Editing a minibinder against 5-hydroxyisourate hydrolase

The target is 5-hydroxyisourate hydrolase from Pseudomonadota.

Target sequence: MAVLTSHLLNGVDGSHAGHVGITLEQIDDDGTRRPVLDTRTDAGGRLSAEVEVDGAGSYEMVIASGDYFNDFDLPEAGVQFLTEIVIRFRMPDPAGRYHIPVIMAPHNFSCWWGN

Starting binder sequence: SSIREEVKEILKEYLKKIEKLAEEKDDHDMFVFVVLLKNLIALVEGLEEKELEIYVLGPIKAYIRAFEDHPELAEFIKKLYARVEERFEEYNAQ

A model of the two together, with the target as the first chain:
């Protein structure tokens, strides 16, 4: 089992992005998609999940950032074009630990491979 | 000089410091922060002056929390936040 973790943060005010919807799908070489995870971040904006990984597949994580910011009091200068964030990656070690922090804003985001 | 240029100079000062520290310690999170800070400096060029305070301080605050499990890096980012916040306070008091 691999361990997939994330930490979602609000890039406008620096707060933790709690209760944000997250889905994960496995994508096989032929394009076949299999649902793996359908959950939400906790109150501290964190995800921690054990996932069964075959090592050869690609994975796509979808973050429901648009729904989060619809309920957030946005600054006047912001225009919300991003309805969701999609990150596609691989987990080549089926027993590995993978941490993907994400800082979200209405008009941009950053993600990286963390520790 | 403008508030934009002054904020950029603070960010660039800290960029030089973290580039050196990341190399000395061969630290993954510090190298990540180097890239994040470079991206923030680039963003400042595209912001309107009225947007600067919010869209510079917000991301820096988020970085502190993203690296909260790395105390040395989190403290470095807190110092950067304090320097930028102080500059905006001085600017707004004029």
């Amino acid at each position: 089992m691999a361990v997939l973790t994330s930490h979602l943060l609000n890039g406008v005010d620096g707060s933790h992005a709690g209760h944000v919807g997250i889905t994960l799908e496995q994508i096989d070489d032929d394009g076949t998609r299999r649902p793996v995870l359908d959950t939400r971040t906790d109150a501290g904006g964190r995800l921690s999940a054990e996932v069964e990984v075959d090592g050869a597949g690609s994975y796509e994580m979808v973050i429901a950032s648009g729904d989060y910011f619809n309920d957030f009091d946005l600054p006047e200068a912001g225009v919300q074009f991003l309805t969701e964030i999609v990150i596609r990656f691989r987990m080549p070690d089926p027993a590995g630990r993978y941490h993907i922090p994400v800082i979200m804003a209405p008009h941009n985001f950053s993600c990286w491979w963390g520790n | 000089s403008s508030i934009r240029e002054e904020v950029k100079e603070i960010l660039k000062e800290y960029l030089k410091k973290i580039e050196k520290l990341a190399e000395e310690k061969d630290d993954h999170d510090m190298f990540v922060f180097v890239v994040l800070l470079k991206n923030l400096i680039a963003l400042v060029e595209g912001l309107e002056e009225k947007e600067l305070e919010i869209y510079v301080l917000g991301p820096i605050k988020a970085y502190i929390r993203a690296f909260e499990d790395h105390p040395e890096l989190a403290e470095f980012i807190k110092k950067l936040y304090a320097r930028v916040e102080e500059r905006f306070e001085e600017y707004n008091a004029q």

All structures and changes in binding described here are computed predictions, not measurements.

The first step applies E51L/Y55W/A66L/D69A to the starting design, which serves as the template until a variant improves on it. The variant is predicted to be a far worse binder. In the template, Glu51 and Tyr55 rest against the target's Ala77, Tyr55 also meets its His107, and Ala66 lies against its Trp112. Larger side chains at 55 and 66 may not fit, but the variant cannot be placed reliably on the target, so its contacts are unknown.

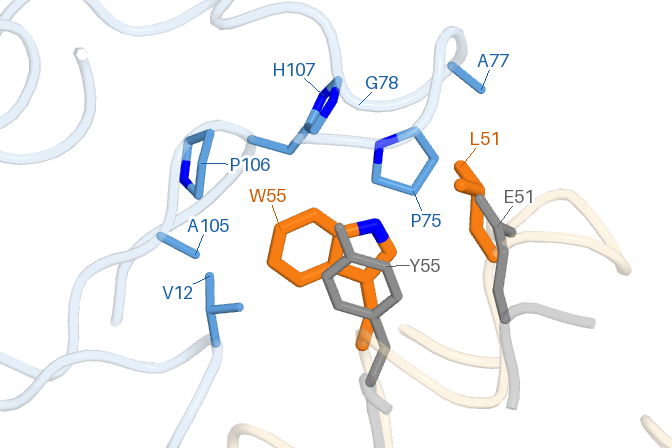
Y55W and E51L near the target's Ala77 and His107, with old side chains in gray, new ones in orange and target residues in blue. In every panel, a dashed line is a polar contact in that particular model; the text goes by what most predictions agree on, which may be fewer bonds.

The D29A/V32L/A62E variant probably binds much less strongly. The template's Val32, in helix 2, touches the target's Trp112, and Ala62, in helix 3, touches its Ile103. A glutamate beside that isoleucine could be costly to desolvate, although no dependable complex emerges to test the idea.

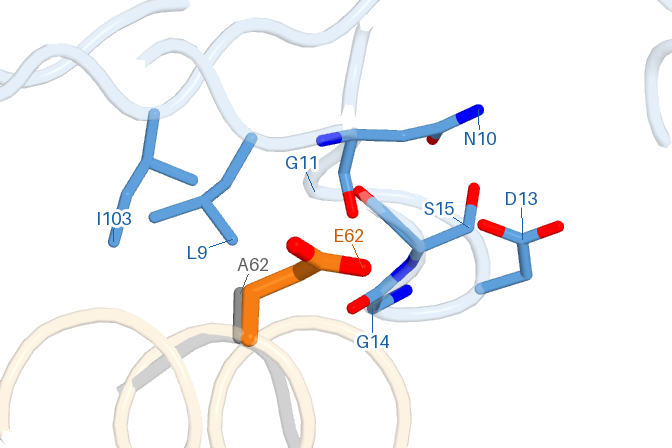
A62E, laid onto the template's pose, near the target's Leu9 and Ile103.

H28R/A62V/F67L may render the binder far less potent at binding the target. The edits replace a histidine that hydrogen-bonds to the backbone of the target's Trp113, enlarge the alanine at its Ile103 and remove an aromatic ring from beside its Trp112. The variant's position is again uncertain.

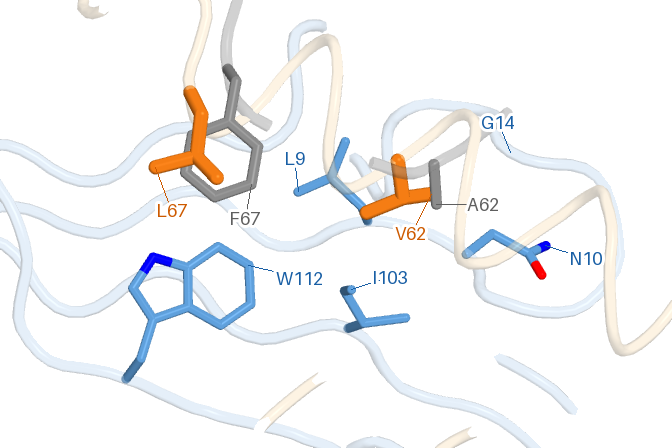
A62V and F67L near the target's Ile103 and Trp112.

The binder with L36V/F67M is predicted to underperform the template. Both original residues lie against the target's Trp112. The replacements remain hydrophobic, which suggests that reach and shape also matter around this indole ring, though their contacts are unresolved.

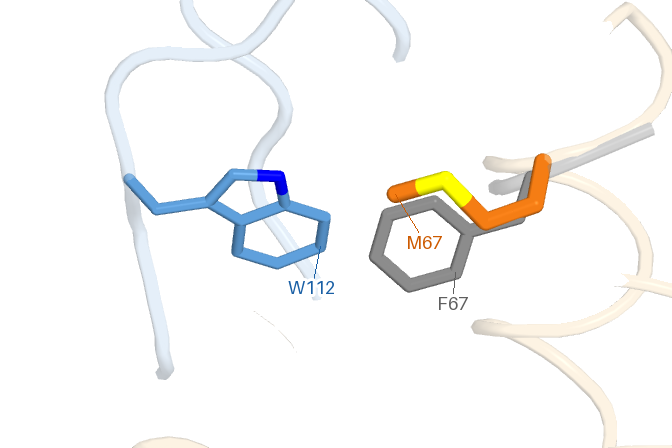
F67M beside the target's Trp112.

With Y55H/G58N/P59Y introduced, the predicted affinity falls. Tyr55 gives way to a smaller ring, while Gly58 and Pro59, which only graze the target's loop around Gly11, become bulkier. Crowding is plausible, but the model settles on no clear arrangement.

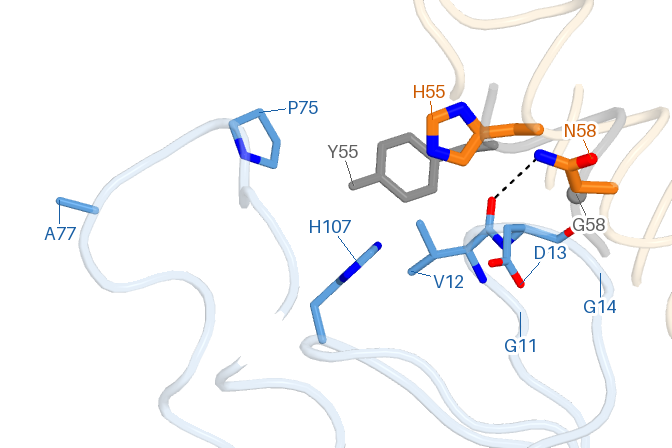
G58N and Y55H near the target's Gly11 to Gly14, Ala77 and His107.

The expected consequence of L36K/A66L/F67M/E68F is greatly weakened binding. The binder's contacts with the target's Trp112 at 36, 66 and 67 all change, and the carboxylate of Glu68, which forms a salt bridge with the target's Arg46, is removed. With no trustworthy structure, these costs cannot be separated.

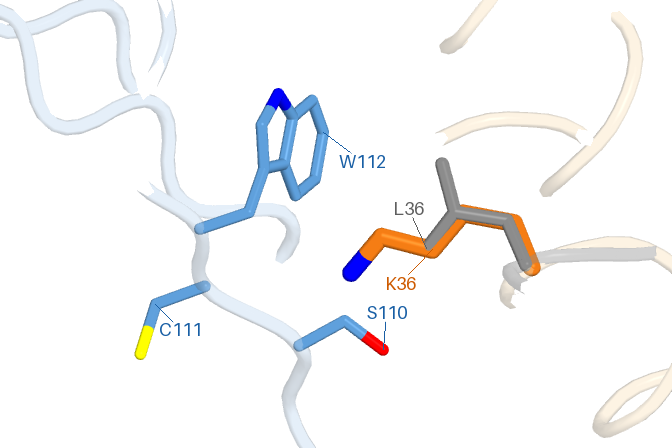
L36K, laid onto the template's pose, near the target's Ser110, Cys111 and Trp112.

The Y55S/A62R/R65M/F67H variant is modelled as a far worse binder than the template. It strips the ring from 55, puts a long cation where alanine met the target's Ile103, and makes 67 more polar. Methionine also lacks a side-chain donor to replace Arg65's hydrogen bond to the backbone of the target's Gly14. How the variant would sit is unclear.

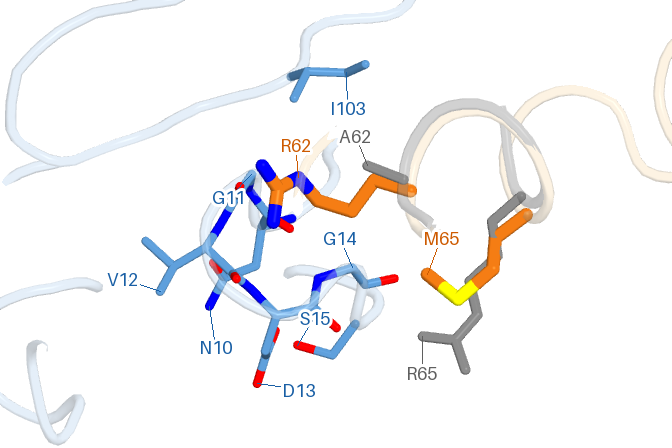
A62R and R65M, laid onto the template's pose, near the target's Gly14 and Ile103.

The H28K/V32F/P59Q/R65V variant is predicted to bind less strongly. Valine cannot offer a side-chain hydrogen bond to the target's Gly14, and phenylalanine at 32 may crowd its Trp112. Both are conjectures, since no firm binding geometry is found. None of the edits so far is carried forward.

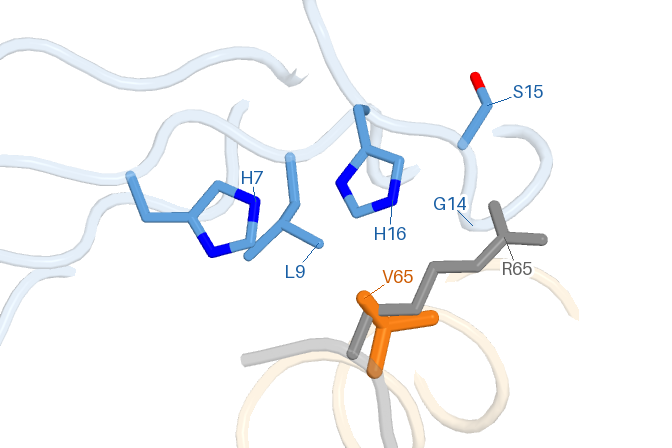
R65V near the target's Leu9, Gly14 and His16.

I54Y/Y63L is expected to leave the binder about equally potent. Tyr54 meets the target's Pro75 as isoleucine did. Leu63 keeps the contact with the target's Ile103 and adds one with its Trp112, while Ala62 now reaches its Leu9. Both positions appear to tolerate another hydrophobic shape, but the template is unchanged.

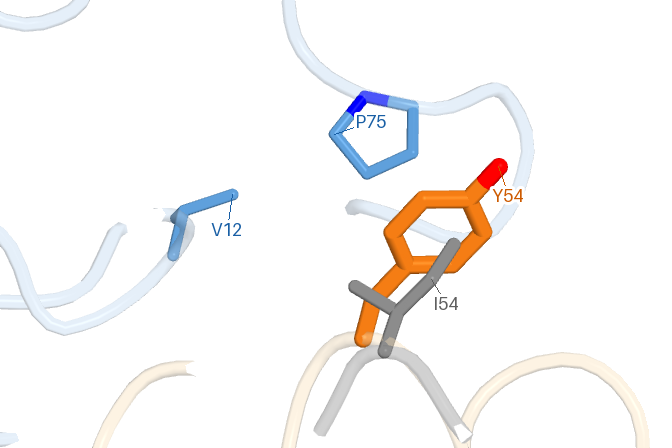
I54Y near the target's Val12 and Pro75.

The binder with N39E/R65N is predicted to outbind the template. Asn65 retains arginine's hydrogen bond to the backbone of the target's Gly14 and its contact with His16, while the binder's Ala66 takes up contact with the target's Leu9. Glu39 merely brushes the target's Ser110. A short amide may supply the same bond with less bulk and less flexibility to lose, though the edits are not tested apart here. This variant becomes the template.

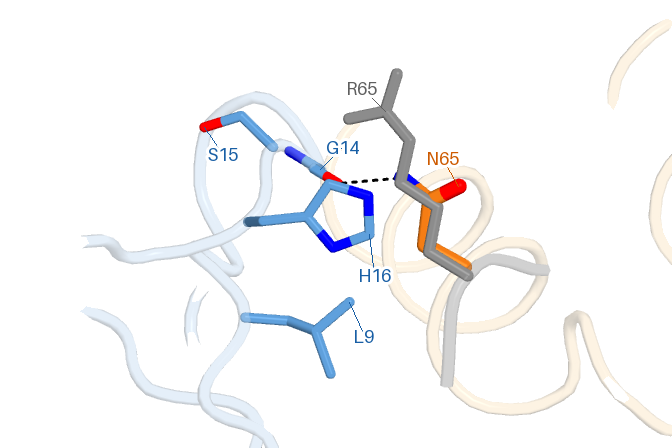
R65N near the target's Leu9, Gly14 and His16.

With K20A/H28Y/I54T introduced, the computed affinity rises. Tyr28 bonds to the backbone of the target's Trp113 as histidine did, Thr54 still touches its Pro75, and position 20, in helix 1, stays clear of the target. The contacts do not explain the gain. All three edits enter the template.

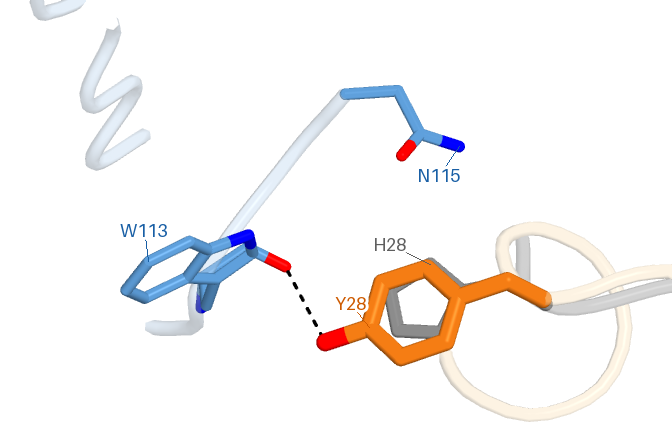
H28Y near the target's Trp113 and Asn115.

The predicted consequence of K50N/G58V is much weaker binding, so neither edit is kept. Asn50 gives up a faint contact with the target's Glu76. Where glycine skimmed the loop from Gly11 to Gly14, valine presses on the target's Val12 and Asp13. Meanwhile the binder's Thr54 leaves Pro75, Tyr55 leaves His107, and Asp29 loses a hydrogen bond to Asn115. The added side chain may prop helix 3 away from the target.

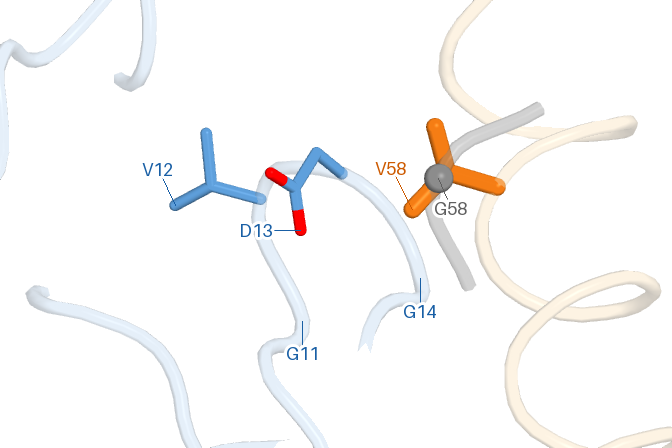
G58V against the target's loop from Gly11 to Gly14.

The D26N/F31K/P59N/V84A variant is predicted to be a far better binder than the template. Of the edited residues, only Asn59 steadily contacts the target, through a hydrogen bond between its backbone and that of Gly11. Proline has no backbone NH and strains a helix, so replacing it may let helix 3 settle differently. Elsewhere, the binder's Glu51 gains hydrogen bonds to the target's His107 and Gly78 backbone, Leu43 meets the target's Asn108, and Thr54 leaves its Pro75. No edit is isolated, and all four pass into the template.

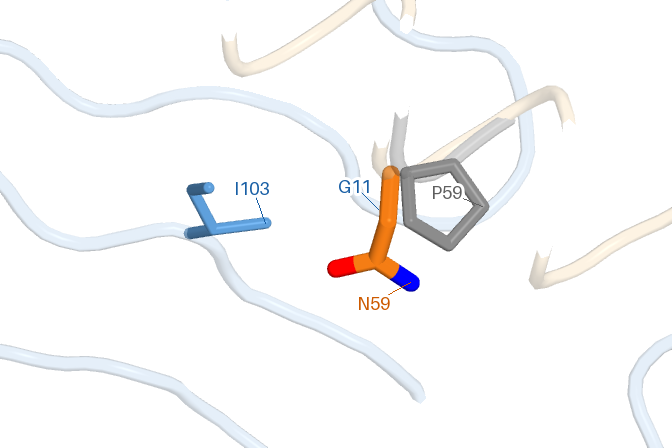
P59N near the target's Gly11 and Ile103.

The E51R/T54R/N59Q/R83K variant is expected to bind less strongly. Arg51 trades glutamate's hydrogen bonds for one to the backbone of the target's Leu74, and Arg54 forms a salt bridge with its Asp73. However, the binder's Tyr55 loses the target's Ala77, Leu43 loses Asn108, and Glu48 comes close to the like-charged Glu76. Gln59 lacks the backbone bond to Gly11, so the absence of proline does not guarantee it. The new bonds apparently fail to repay these losses, and the template stands.

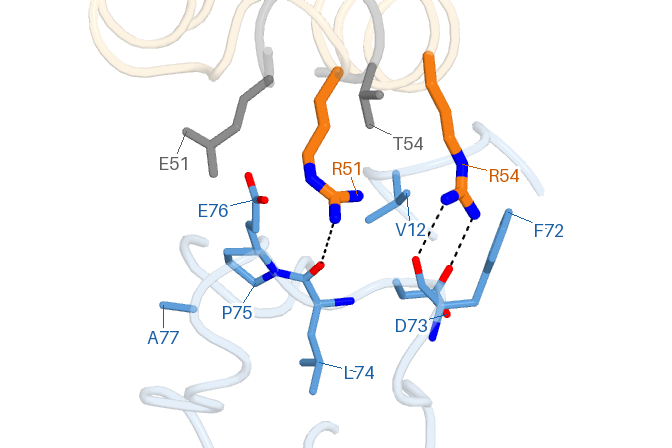
E51R and T54R near the target's Phe72 to Ala77.

N65R/A93S may make the binder much less potent, according to the model. The restored arginine touches the target's Leu9 and His16 and bonds to its Gly14 backbone, much as asparagine does. Yet the binder's Ala62 parts from Leu9, and Glu51 loses its bonds to Gly78 and His107. Since position 93 lies away from the interface, the likelier cause is the long arginine shifting helix 3, which agrees with the earlier gain from N39E/R65N. Both edits are dropped.

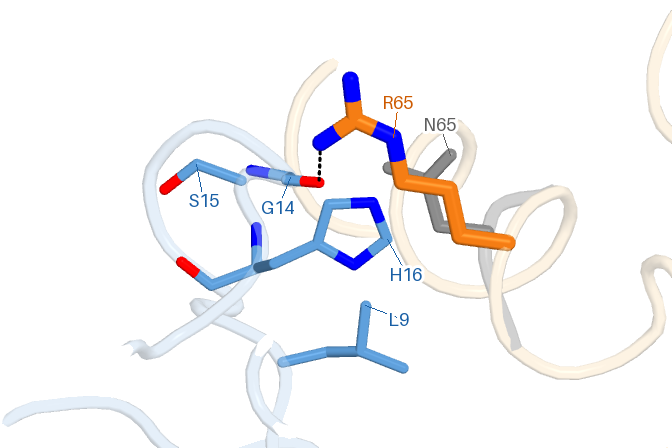
N65R near the target's Leu9, Gly14 and His16.

The binder with L43I/Y55H is predicted to fall far short of the template. Tyr55 spans the target's Gly11, Val12, Ala77, Ala105 and His107, whereas histidine retains only Ala77, including the hydrogen bond to its backbone. Ile43 scarcely reaches the target's Asn108, and Glu51 again loses its bonds. The smaller ring seems unable to fill the tyrosine's site, and the variant is set aside.

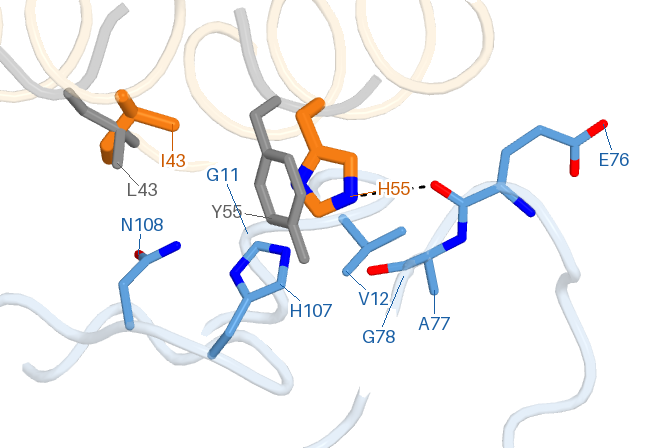
Y55H and L43I near the target's Val12, Ala77, His107 and Asn108.

With Y28W/K50W/K61H/N65I introduced, the modelled affinity drops sharply. Trp28 keeps the bond to the target's Trp113 backbone but loses its Asn115, and Trp50 leans on its Pro75 and Glu76. Isoleucine at 65 cannot bond to the target's Gly14, although His61 now does. The binder's Glu51 and Tyr55 lose their bonds to the Gly78 and Ala77 backbones, which may outweigh the added contacts. The template remains.

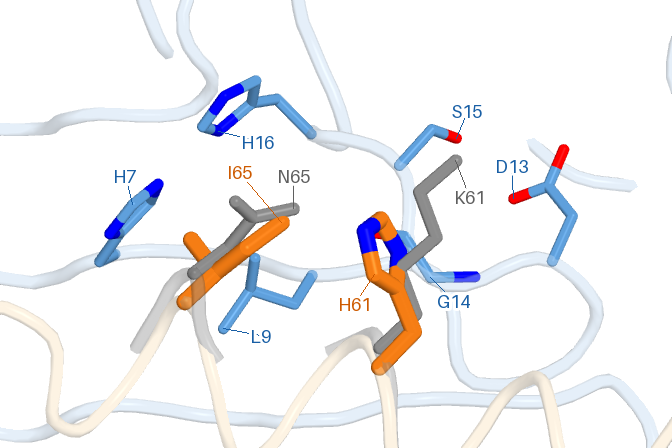
N65I and K61H near the target's Leu9, Gly14 and His16.

The computed consequence of L36K/K50R/N59H/A62V is greatly weakened binding. Lys36 stays against the target's Trp112 and bonds to its Ser110 and Cys111 backbone, while Arg50 only grazes its Glu76. His59 bonds to the target's Gly11 backbone, and Val62 adds a contact with its Gly14. But the binder's Leu43 leaves Asn108, and Glu51 loses both partners. Here too, local gains seem to disturb the wider fit, and the edits are not retained.

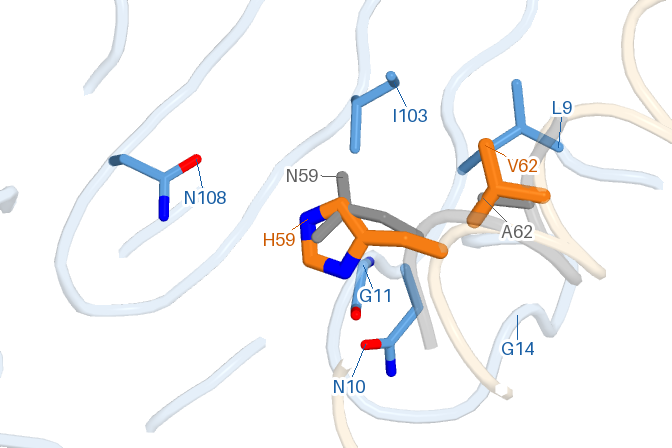
A62V and N59H near the target's Leu9, Gly11, Gly14 and Ile103.

The best design overall therefore combines N39E/R65N, K20A/H28Y/I54T and D26N/F31K/P59N/V84A. It is predicted to bind far better than the starting design, with a confidently modelled interface.

Final binder sequence: SSIREEVKEILKEYLKKIEALAEEKNDYDMKVFVVLLKELIALVEGLEEKELETYVLGNIKAYINAFEDHPELAEFIKKLYARAEERFEEYNAQ

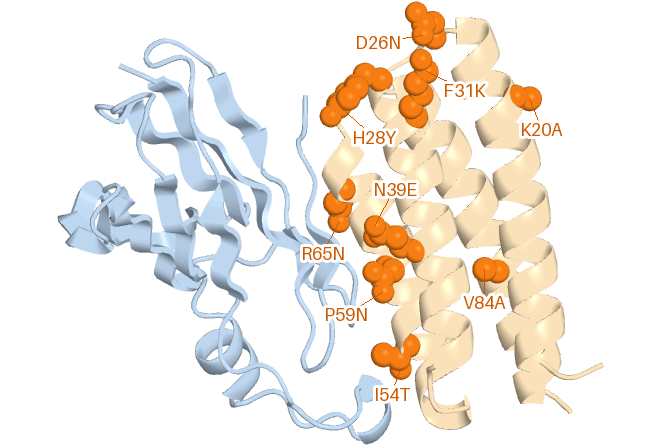
The whole final complex, with the target in pale blue, the binder in pale orange and side chains that differ from the start as orange spheres.

The predictions favor a binder that surrounds the target's Trp112 with nonpolar side chains, here Val32, Leu36, Ala66 and Phe67, and lays helix 3 close along the target's Gly11 to Gly14 loop. That fit appears to need glycine at 58, alanine at 62 and a hydrophobic residue at 63, the last two facing the target's Ile103. Asparagine is favored at 59 and 65, for bonds to the Gly11 and Gly14 backbones.

At one end, the predictions favor the broad ring of Tyr55 between the target's Val12, Ala77 and His107, with Glu51 bonding to Gly78 and His107 and Leu43 against Asn108. At the other, Tyr28 bonds to the target's Trp113 backbone and Glu68 pairs with its Arg46. Since the edits came in groups, these preferences are inferences. The changes to avoid appear to be extra bulk at 58 or 62, a long or nonpolar side chain at 65, replacement of Tyr55 or Phe67, and new contacts won at the expense of Glu51's hydrogen bonds.